# Editing a nanobody against a metagenomic tail protein

The target is a tail protein found in metagenomes, possibly a single domain of a longer chain.

Target sequence: MARVTRTITSDAFTDPVKLSGYFNLSISGTWTGTITVQRSFDLGDTWHDVDTFTANTEEYGLEPEHTNAVYYRIGAKSSAFTGGSCNLRLSN

Starting binder, a 116-residue nanobody: EVQLVESGGGLVQAGGSLRLSCAASGSIVSTSDMGWYRQAPGKQRVVVASIDSYGTTMYSNSVKGRFTISRDNAKNTVYLQMNSLKPEDTAVYYCWLQDINNDDYWGQGTQVTVSS

Predicted complex (target, then binder):
């Protein structure tokens, strides 16, 4: 079910997880700031923003790449988490 | 139950080599995506190398040209050959397997320490 989870109280990301095809994301809790979904094409050496959220969210994404590994993480970039406790999940 | 057993870690001088092994049971290596993550003290776990079910390999830039991931389907085992080791490679190395149902499995980890 869940592939990676993390509860954050400061700027931080989940561990990286390899995703392909459809996946789900979950952002919950009582928090303020901006949560960013990122992906990497080079095993986490560089990260690219995919989407951002400023409120609790249940959404899906699609990673169309099948032949090369694509890794995802979800969290708060430097200075983006401003308060509270936020539960993060990526699953498929 | 899927189990992954790592071996081959240890203490080595900078410039040296180690070969890590990960023997799988309860899952078929040839139909799985596999890889190696590492976690240095006080840091998050990061991906080092991966090999998919088709044999396609990928490497973090920090290890390209020095590390090689490979698979032996007859032995249901994946390897990480680590050459030209640096103190920065010091970490606990974890074998990882993702089966066809998108379930993740992890080994217990093996310590690699590279002294200067």
């Amino acid at each position: 079910m869940a592939r990676v989870t993390r509860t954050i109280t400061s700027d931080a990301f989940t561990d990286p997880v390899k995703l392909s095809g459809y996946f789900n994301l979950s952002i919950s809790g009582t928090w303020t700031g901006t949560i960013t979904v990122q992906r990497s094409f080079d095993l986490g050496d560089t990260w690219h923003d995919v989407d951002t959220f400023t409120a609790n969210t249940e959404e899906y994404g699609l990673e169309p790449e099948h032949t090369n590994a694509v890794y995802y993480r979800i969290g708060a970039k430097s200075s983006a988490f401003t308060g509270g406790s936020c539960n993060l999940r990526l699953s498929n | 139950e899927v189990q992954l057993v790592e071996s081959g870690g240890g203490l080595v001088q900078a410039g040296g080599s180690l070969r890590l092994s990960c023997a799988a049971s309860g899952s078929i290596v040839s139909t799985s995506d596999m890889g190696w993550y590492r976690q240095a003290p006080g840091k998050q776990r990061v991906v080092v190398a991966s090999i998919d079910s088709y044999g396609t390999t990928m490497y973090s830039n920090s290890v390209k040209g020095r590390f090689t991931i490979s698979r032996d389907n007859a032995k249901n085992t994946v390897y990480l050959q680590m050459n030209s080791l640096k103190p920065e490679d010091t970490a606990v190395y974890y074998c990882w397997l993702q089966d066809i149902n998108n379930d993740d499995y992890w080994g217990q980890g093996t310590q690699v320490t590279v002294s200067s």

The site is mostly loops, including the target's N-terminus and residues 13–18, 41–45 and 66–69, along with strand residues such as Arg3 and Tyr71. Both chains are numbered sequentially, with no antibody numbering scheme.

All structures and outcomes here are computed predictions, not laboratory measurements. Each trial edits the nanobody and compares the result with the parent, the best design so far.

## Trial 1: p.Met58Ile

Met58, in the binder's CDR2, packs against target Leu43, Asn68 and Ala69. With isoleucine, computed binding goes down. Ile58 keeps those partners, and nearby binder residues even gain contacts with target Asn68, so the contacts do not explain the drop. A β-branched side chain may fit less comfortably than flexible methionine.

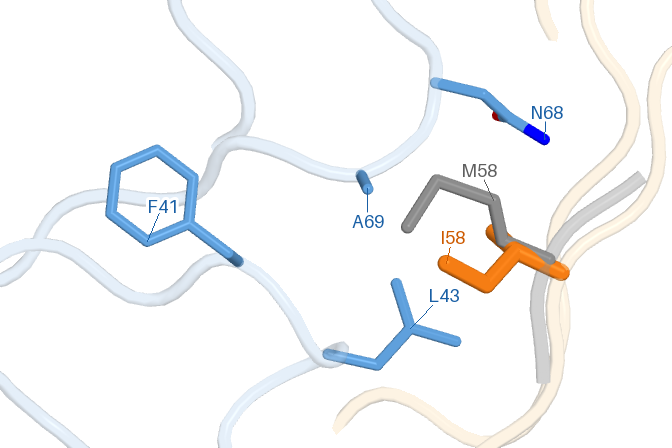
Position 58 in p.Met58Ile, with the old side chain gray, the new one orange, and target Phe41, Leu43, Asn68 and Ala69 blue. Here and below, any dashes link polar atoms that lie close in one sampled model; only those that persist from model to model count as bonds in the text.

## Trial 2: p.Asp52Gly and p.Tyr54Phe

In CDR2, Asp52 grazes target Lys18 and Thr67, while Tyr54 has no lasting contact. Computed binding goes down. The variant cannot be placed confidently on the target. Glycine may loosen the loop, but the edits cannot be separated.

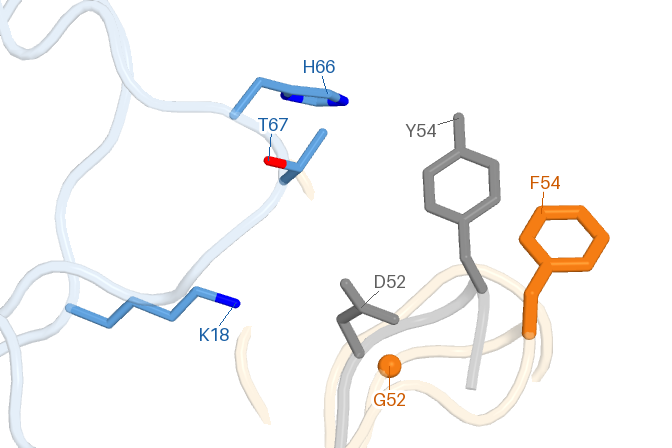
The p.Asp52Gly and p.Tyr54Phe variant overlaid on the parent's pose, near target Lys18, His66 and Thr67.

## Trial 3: p.Met58Tyr and p.Asn102Trp

Met58 lies against target Leu43, Asn68 and Ala69, and Asn102, in CDR3, against target Asn92. Computed binding goes down sharply. No reliable pose emerges; either large aromatic side chain could crowd the interface.

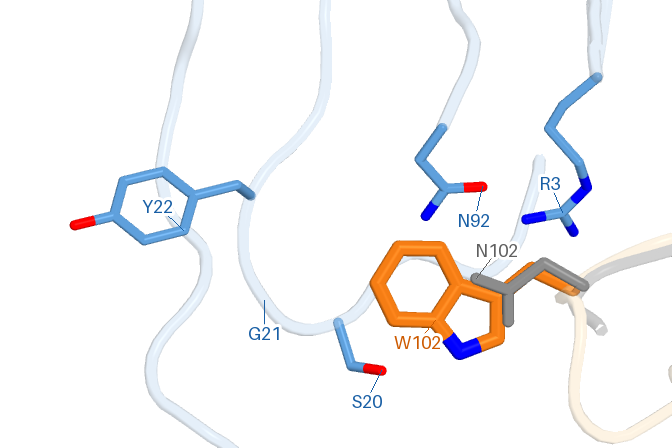
The p.Asn102Trp edit overlaid on the parent's pose, near target Arg3, Tyr22 and Asn92.

## Trial 4: p.Tyr54Trp and p.Tyr59Phe

Binder Tyr54 has no stable partner, and Tyr59 only brushes target Asp42 and Leu43. Computed binding holds steady. Trp54 remains unengaged and Phe59 skims Leu43, while binder Tyr37 gains a hydrogen bond to the backbone of target Pro16. These peripheral aromatics seem to contribute little.

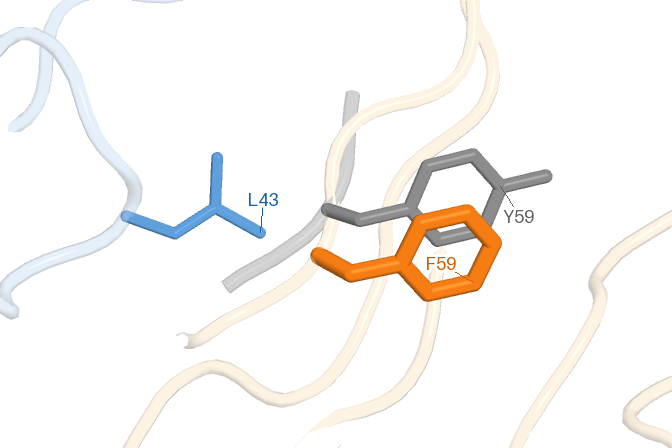
The p.Tyr59Phe edit beside target Leu43.

## Trial 5: p.Met58Arg

Arginine replaces the methionine resting on target Leu43, Asn68 and Ala69. Computed binding is about unchanged. Arg58 still packs on Leu43 and hydrogen-bonds to the backbone of target Phe41 and Ala69. Its long, flexible chain probably mimics methionine, with polar contacts offsetting lost packing.

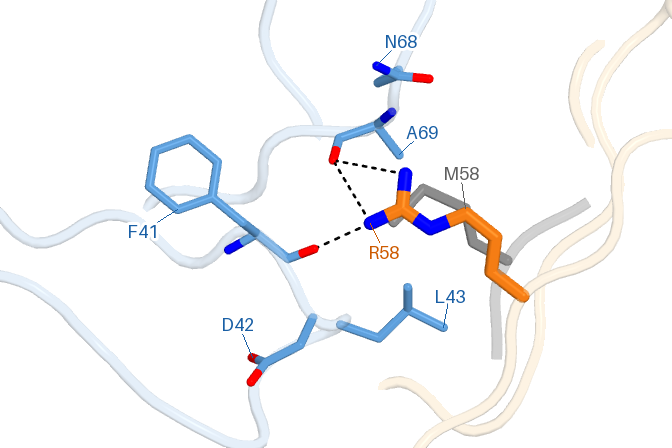
The p.Met58Arg edit among target Phe41, Leu43, Asn68 and Ala69.

## Trial 6: p.Asn102Ser

The binder's Asn102 packs against target Asn92. Serine leaves computed binding level. That packing gives way to a main-chain hydrogen bond with target Ala2, which suggests that the asparagine side chain is dispensable.

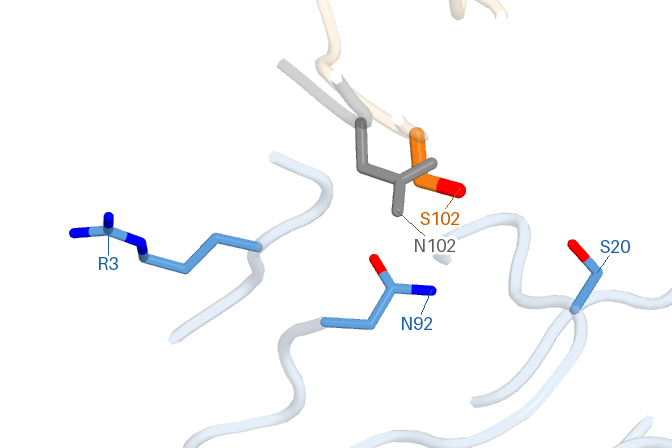
The p.Asn102Ser edit near target Arg3, Ser20 and Asn92.

## Trial 7: p.Asp33Arg, p.Tyr54Met and p.Asp104Glu

Asp33, in CDR1, forms a salt bridge with target Lys18, and Asp104, in CDR3, forms one with target Arg3. Binder Tyr54 is unengaged. Computed binding goes down steeply, and the pose becomes uncertain. Arg33 would put a positive charge beside the lysine, a plausible cause, though the other edits may contribute.

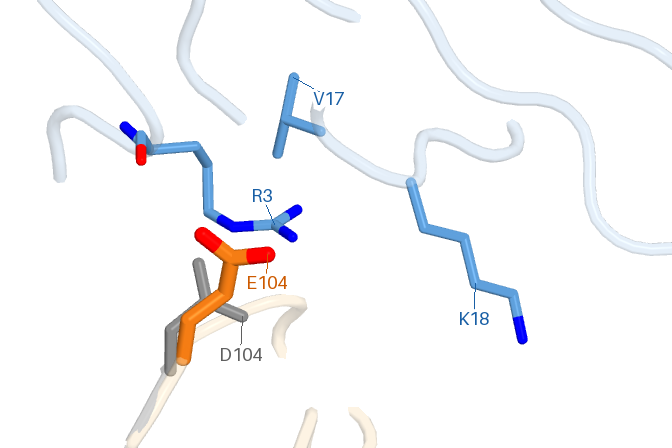
The p.Asp104Glu edit overlaid on the parent's pose, near target Arg3, Val17 and Lys18.

## Trial 8: p.Asp33Leu and p.Asp52Glu

Binder Asp33 pairs with target Lys18, while Asp52 lies at the fringe of Lys18 and target Thr67. Down goes computed binding, by a wide margin. No trustworthy pose remains. Leucine cannot form the salt bridge, and Glu52 apparently does not compensate, although neither edit is tested alone.

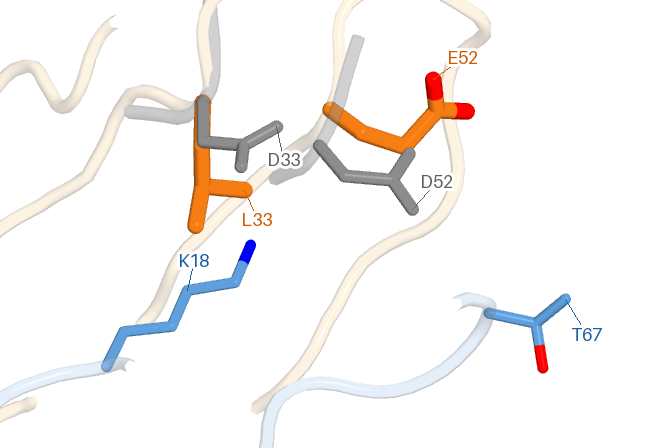
The p.Asp33Leu and p.Asp52Glu variant overlaid on the parent's pose, near target Lys18 and Thr67.

## Trial 9: p.Ser50His

Ser50, in CDR2, scarcely reaches target Leu43, Ala69 and Tyr71. With histidine, computed binding goes up. His50 packs against these residues and target Lys18, and hydrogen-bonds to Tyr71; binder Tyr37 also bonds to the backbone of target Pro16. The ring likely fills space that serine leaves empty while supplying a polar partner for the tyrosine. This variant becomes the parent.

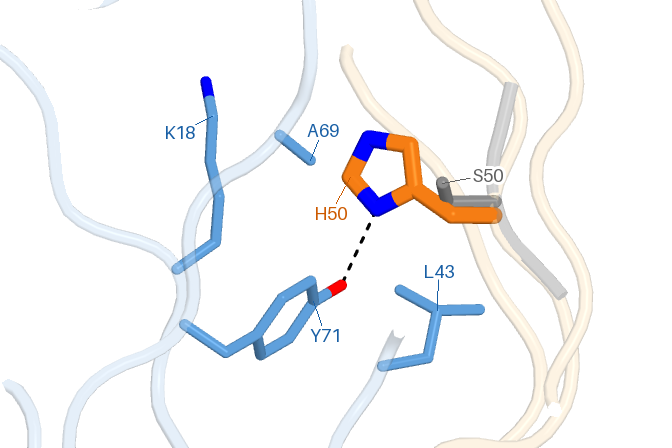
The p.Ser50His edit among target Lys18, Leu43, Ala69 and Tyr71.

## Trial 10: p.His50Ser, p.Met58Asn and p.Gln98Lys

His50 sits among target Lys18, Leu43, Ala69 and Tyr71, and Met58 also covers Leu43 and Ala69. Gln98, in CDR3, hydrogen-bonds to the side chain and backbone of Lys18. Computed binding goes down heavily, with no dependable pose. Reverting position 50 alone would restore the starting design, which has a defined pose, so lost packing at 58 or charge repulsion at 98 probably adds to the damage.

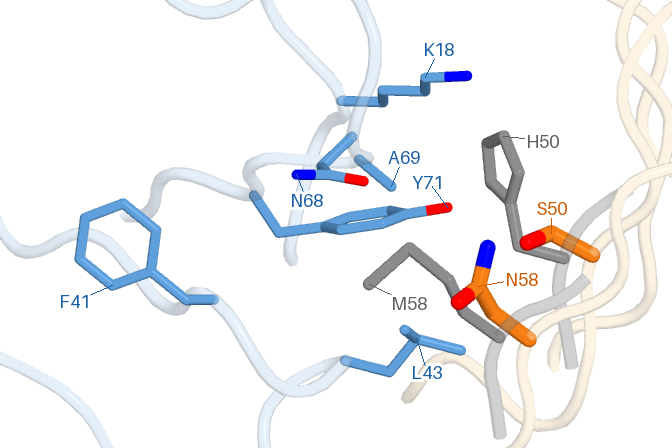
The p.His50Ser and p.Met58Asn edits near target Lys18, Leu43, Ala69 and Tyr71.

## Trial 11: p.Asp104Ser

In this parent, binder Asp104 only grazes target Arg3 and Val17. Computed binding stays about the same. Ser104 packs against target Ala2. With the original salt bridge already absent, the acid presumably has little to offer.

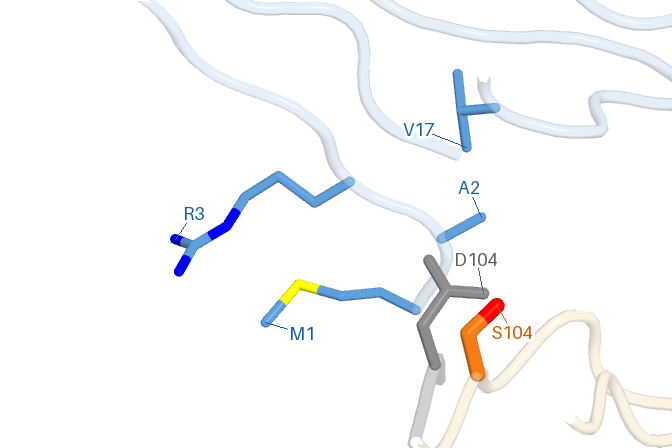
The p.Asp104Ser edit near target Met1, Ala2, Arg3 and Val17.

## Trial 12: p.Met58Tyr and p.Asp104Met

Binder Met58 covers target Leu43 and Ala69, and Asp104 skirts target Arg3 and Val17. The pair sends computed binding down. Tyr58 keeps the packing and bonds to the backbone of target Thr67, while Met104 meets target Ala2. However, binder His50 loses Leu43, and Gln98 loses its bond to the target's Lys18 backbone. The bulkier residues may displace their neighbors.

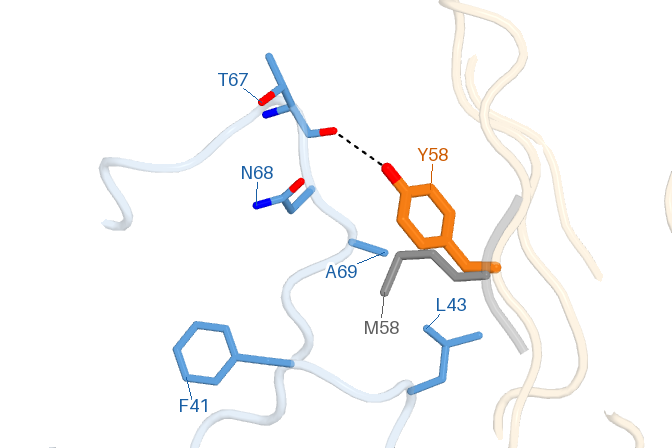
The p.Met58Tyr edit among target Leu43, Thr67, Asn68 and Ala69.

## Trial 13: p.His50Ser, p.Gln98Arg and p.Asp104Gln

Binder His50 nestles against target Tyr71 and its neighbors, Gln98 bonds to target Lys18, and Asp104 makes only glancing contact. Computed binding goes a long way down, and the pose is unresolved. As in trial 10, removing the histidine coincides with adding a positive charge near Lys18, and both may matter.

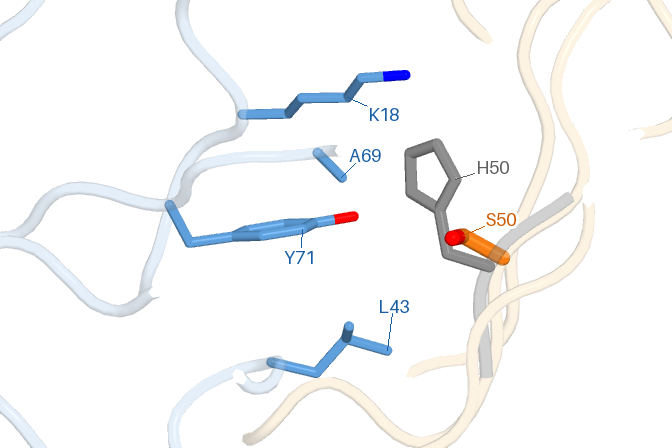
The p.His50Ser edit near target Lys18, Leu43, Ala69 and Tyr71.

## Trial 14: p.Asp33Gln and p.Asp103Val

Asp33 holds its salt bridge to target Lys18, and Asp103, in CDR3, hydrogen-bonds to the backbone of target Met1. Computed binding goes down drastically. The variant has no convincing placement. Glutamine lacks the charge and valine cannot hydrogen-bond through its side chain, so either could be responsible.

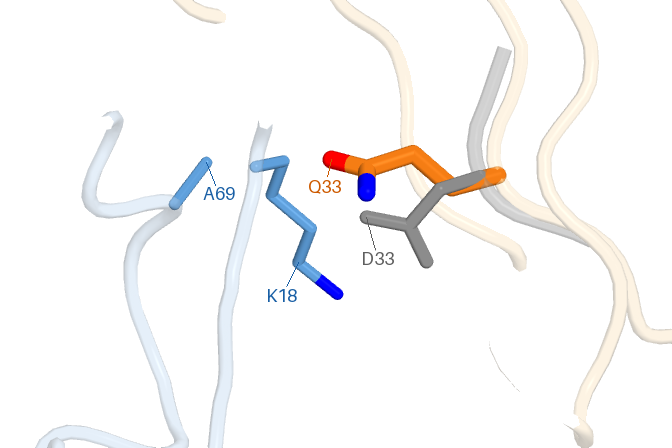
The p.Asp33Gln edit overlaid on the parent's pose, near target Lys18 and Ala69.

## Trial 15: p.Tyr54Arg and p.Trp96Tyr

Binder Tyr54 has no regular partner, whereas Trp96, in CDR3, packs on target Lys18. Computed binding goes up. Arg54 packs against target Thr67 and bonds to its backbone, while Tyr96 only brushes target Ala2 and Val17. Binder Tyr37 gains packing on target Pro16, and Gln98 loses its bond to the Lys18 side chain. Arginine's reach may explain the gain, but neither edit is isolated. Both are carried forward.

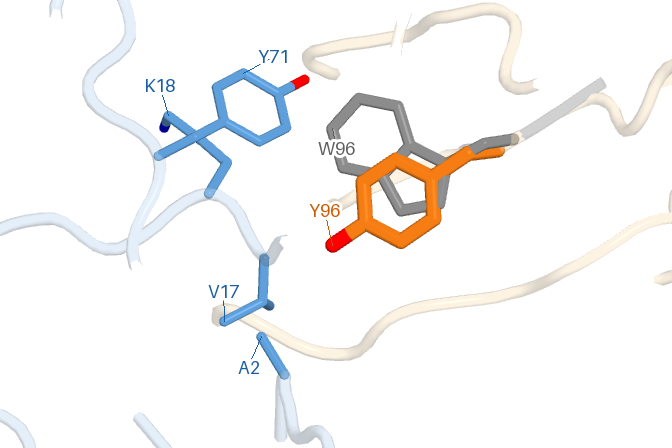
The p.Trp96Tyr edit near target Ala2, Val17, Lys18 and Tyr71.

## Trial 16: p.Met58Arg and p.Asp104Ser

Binder Met58 rests on target Leu43 and Ala69; Asp104 now packs on target Ala2 and bonds to the Arg3 backbone. Computed binding goes down sharply, although each edit was neutral in an earlier parent. Arg58 repeats its trial 5 contacts and Ser104 keeps Ala2. Elsewhere, binder His50 loses its packing on target Tyr71, and binder Arg45 trades its salt bridge with target Asp15 for other contacts. A shifted interface may be responsible: neutral edits need not stay neutral when combined or moved to a new parent.

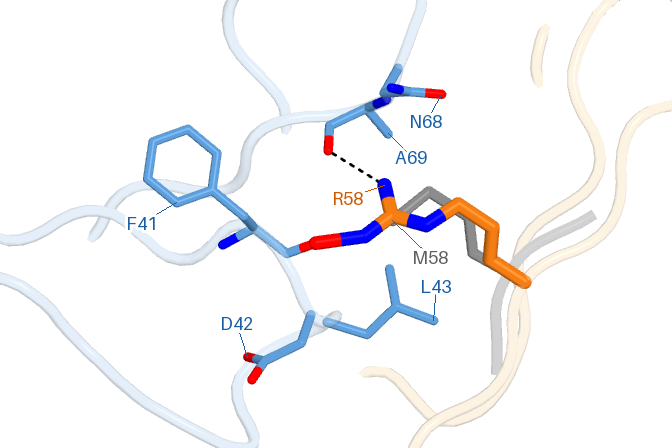
The p.Met58Arg edit near target Phe41, Asp42, Leu43 and Ala69.

## Trial 17: p.Met34Val, p.Thr56Ile and p.Asp104Ser

Met34, in CDR1, makes no consistent target contact, and Thr56, in CDR2, skims target Asn68. Binder Asp104 engages target Ala2 and Arg3. Together the edits send computed binding up. Val34 and Ile56 have no stable partners, while Ser104 bonds to the backbone of target Met1. Binder Arg45 takes over packing on target Asp15 from Gln44, and Gln98 packs on target Lys18. The benefit may be indirect and cannot be assigned to one edit. All three enter the parent.

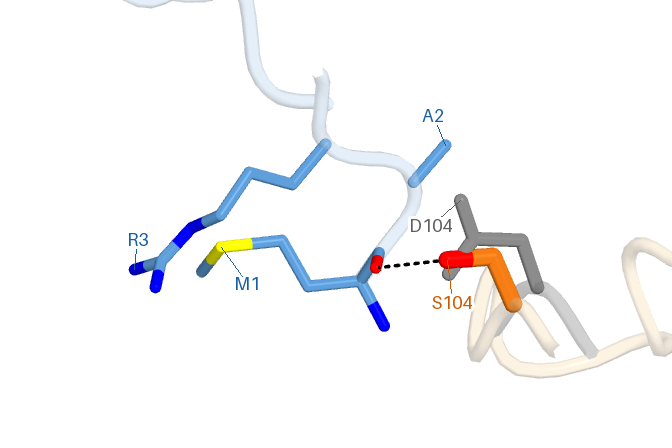
The p.Asp104Ser edit beside target Met1, Ala2 and Arg3.

## Trial 18: p.Met58Ser and p.Ser104Gln

Binder Met58 spans target Leu43, Asn68 and Ala69, and Ser104 bonds to the backbone of target Met1. Computed binding goes down steeply. Ser58 reaches only Leu43, and Gln104 swaps the bond for packing on target Ala2. Binder His50 no longer packs on target Tyr71, nor Gln98 on Ala2. Serine probably leaves a gap at 58, though Gln104 may share the blame.

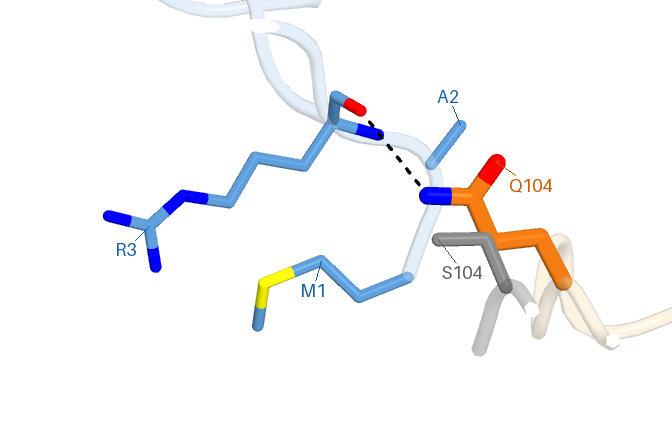
The p.Ser104Gln edit beside target Met1, Ala2 and Arg3.

## Trial 19: p.Asp52Asn and p.Tyr96Asn

Binder Asp52 lightly contacts target Thr67, and Tyr96 grazes target Ala2, Arg3 and Val17. Computed binding shows no clear change. Asn52 bonds to the Thr67 backbone, Asn96 has no lasting partner, and binder Ser104 loses its bond to target Met1. Small gains and losses may cancel, and the parent stays.

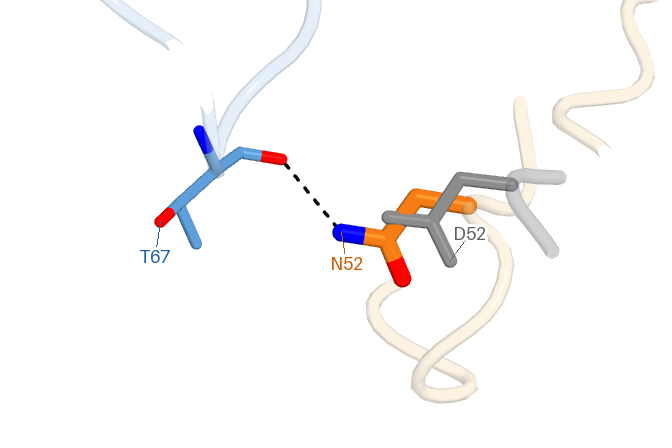
The p.Asp52Asn edit beside target Thr67.

## The resulting design

The best design comes from trial 17 and carries p.Met34Val, p.Ser50His, p.Tyr54Arg, p.Thr56Ile, p.Trp96Tyr and p.Asp104Ser. Its computed binding is far above that of the starting nanobody, and its interface is predicted with confidence.

Final sequence: EVQLVESGGGLVQAGGSLRLSCAASGSIVSTSDVGWYRQAPGKQRVVVAHIDSRGITMYSNSVKGRFTISRDNAKNTVYLQMNSLKPEDTAVYYCYLQDINNDSYWGQGTQVTVSS

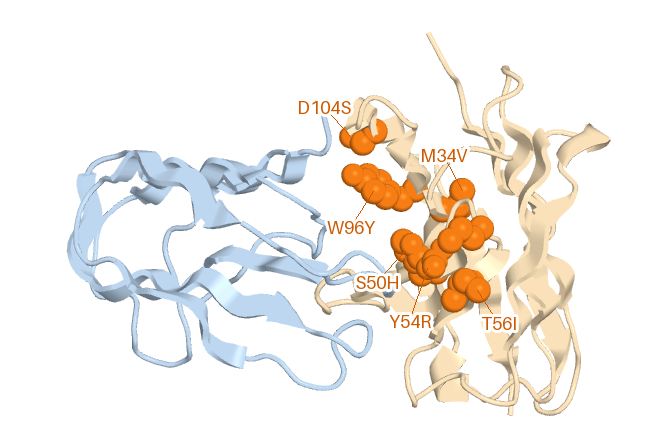
The whole final complex, with the target pale blue, the binder pale orange and side chains that differ from the start as orange spheres.

## What this target wants from a binder

The predictions favor close packing over target Leu43, Ala69 and Tyr71. Histidine at binder position 50 supplies both a ring and a hydrogen bond, and is the only single edit that raises computed binding. Position 58 appears to need a long, flexible side chain. Methionine is safest, and arginine is tolerated in only one setting.

Around target Lys18, the predictions favor acidic Asp33 and neutral, polar Gln98 in the binder. Every variant altering either fares far worse, although always with other edits present.

At the edges, the modelled binder uses polar groups to meet exposed target backbone: Arg54 at target Thr67, and Asp103 and Ser104 at target Met1. Its unedited framework also carries the interface. Tyr37 and Val47 pack on target Pro16, Gln44 bonds to the target's Phe13 backbone, Arg45 pairs with target Asp15, and Asn61 bonds to target Asp45.

The predictions argue against positive charge near target Lys18, against short, branched or aromatic replacements for binder Met58, and against changes that pull binder His50 away from target Leu43 or Tyr71.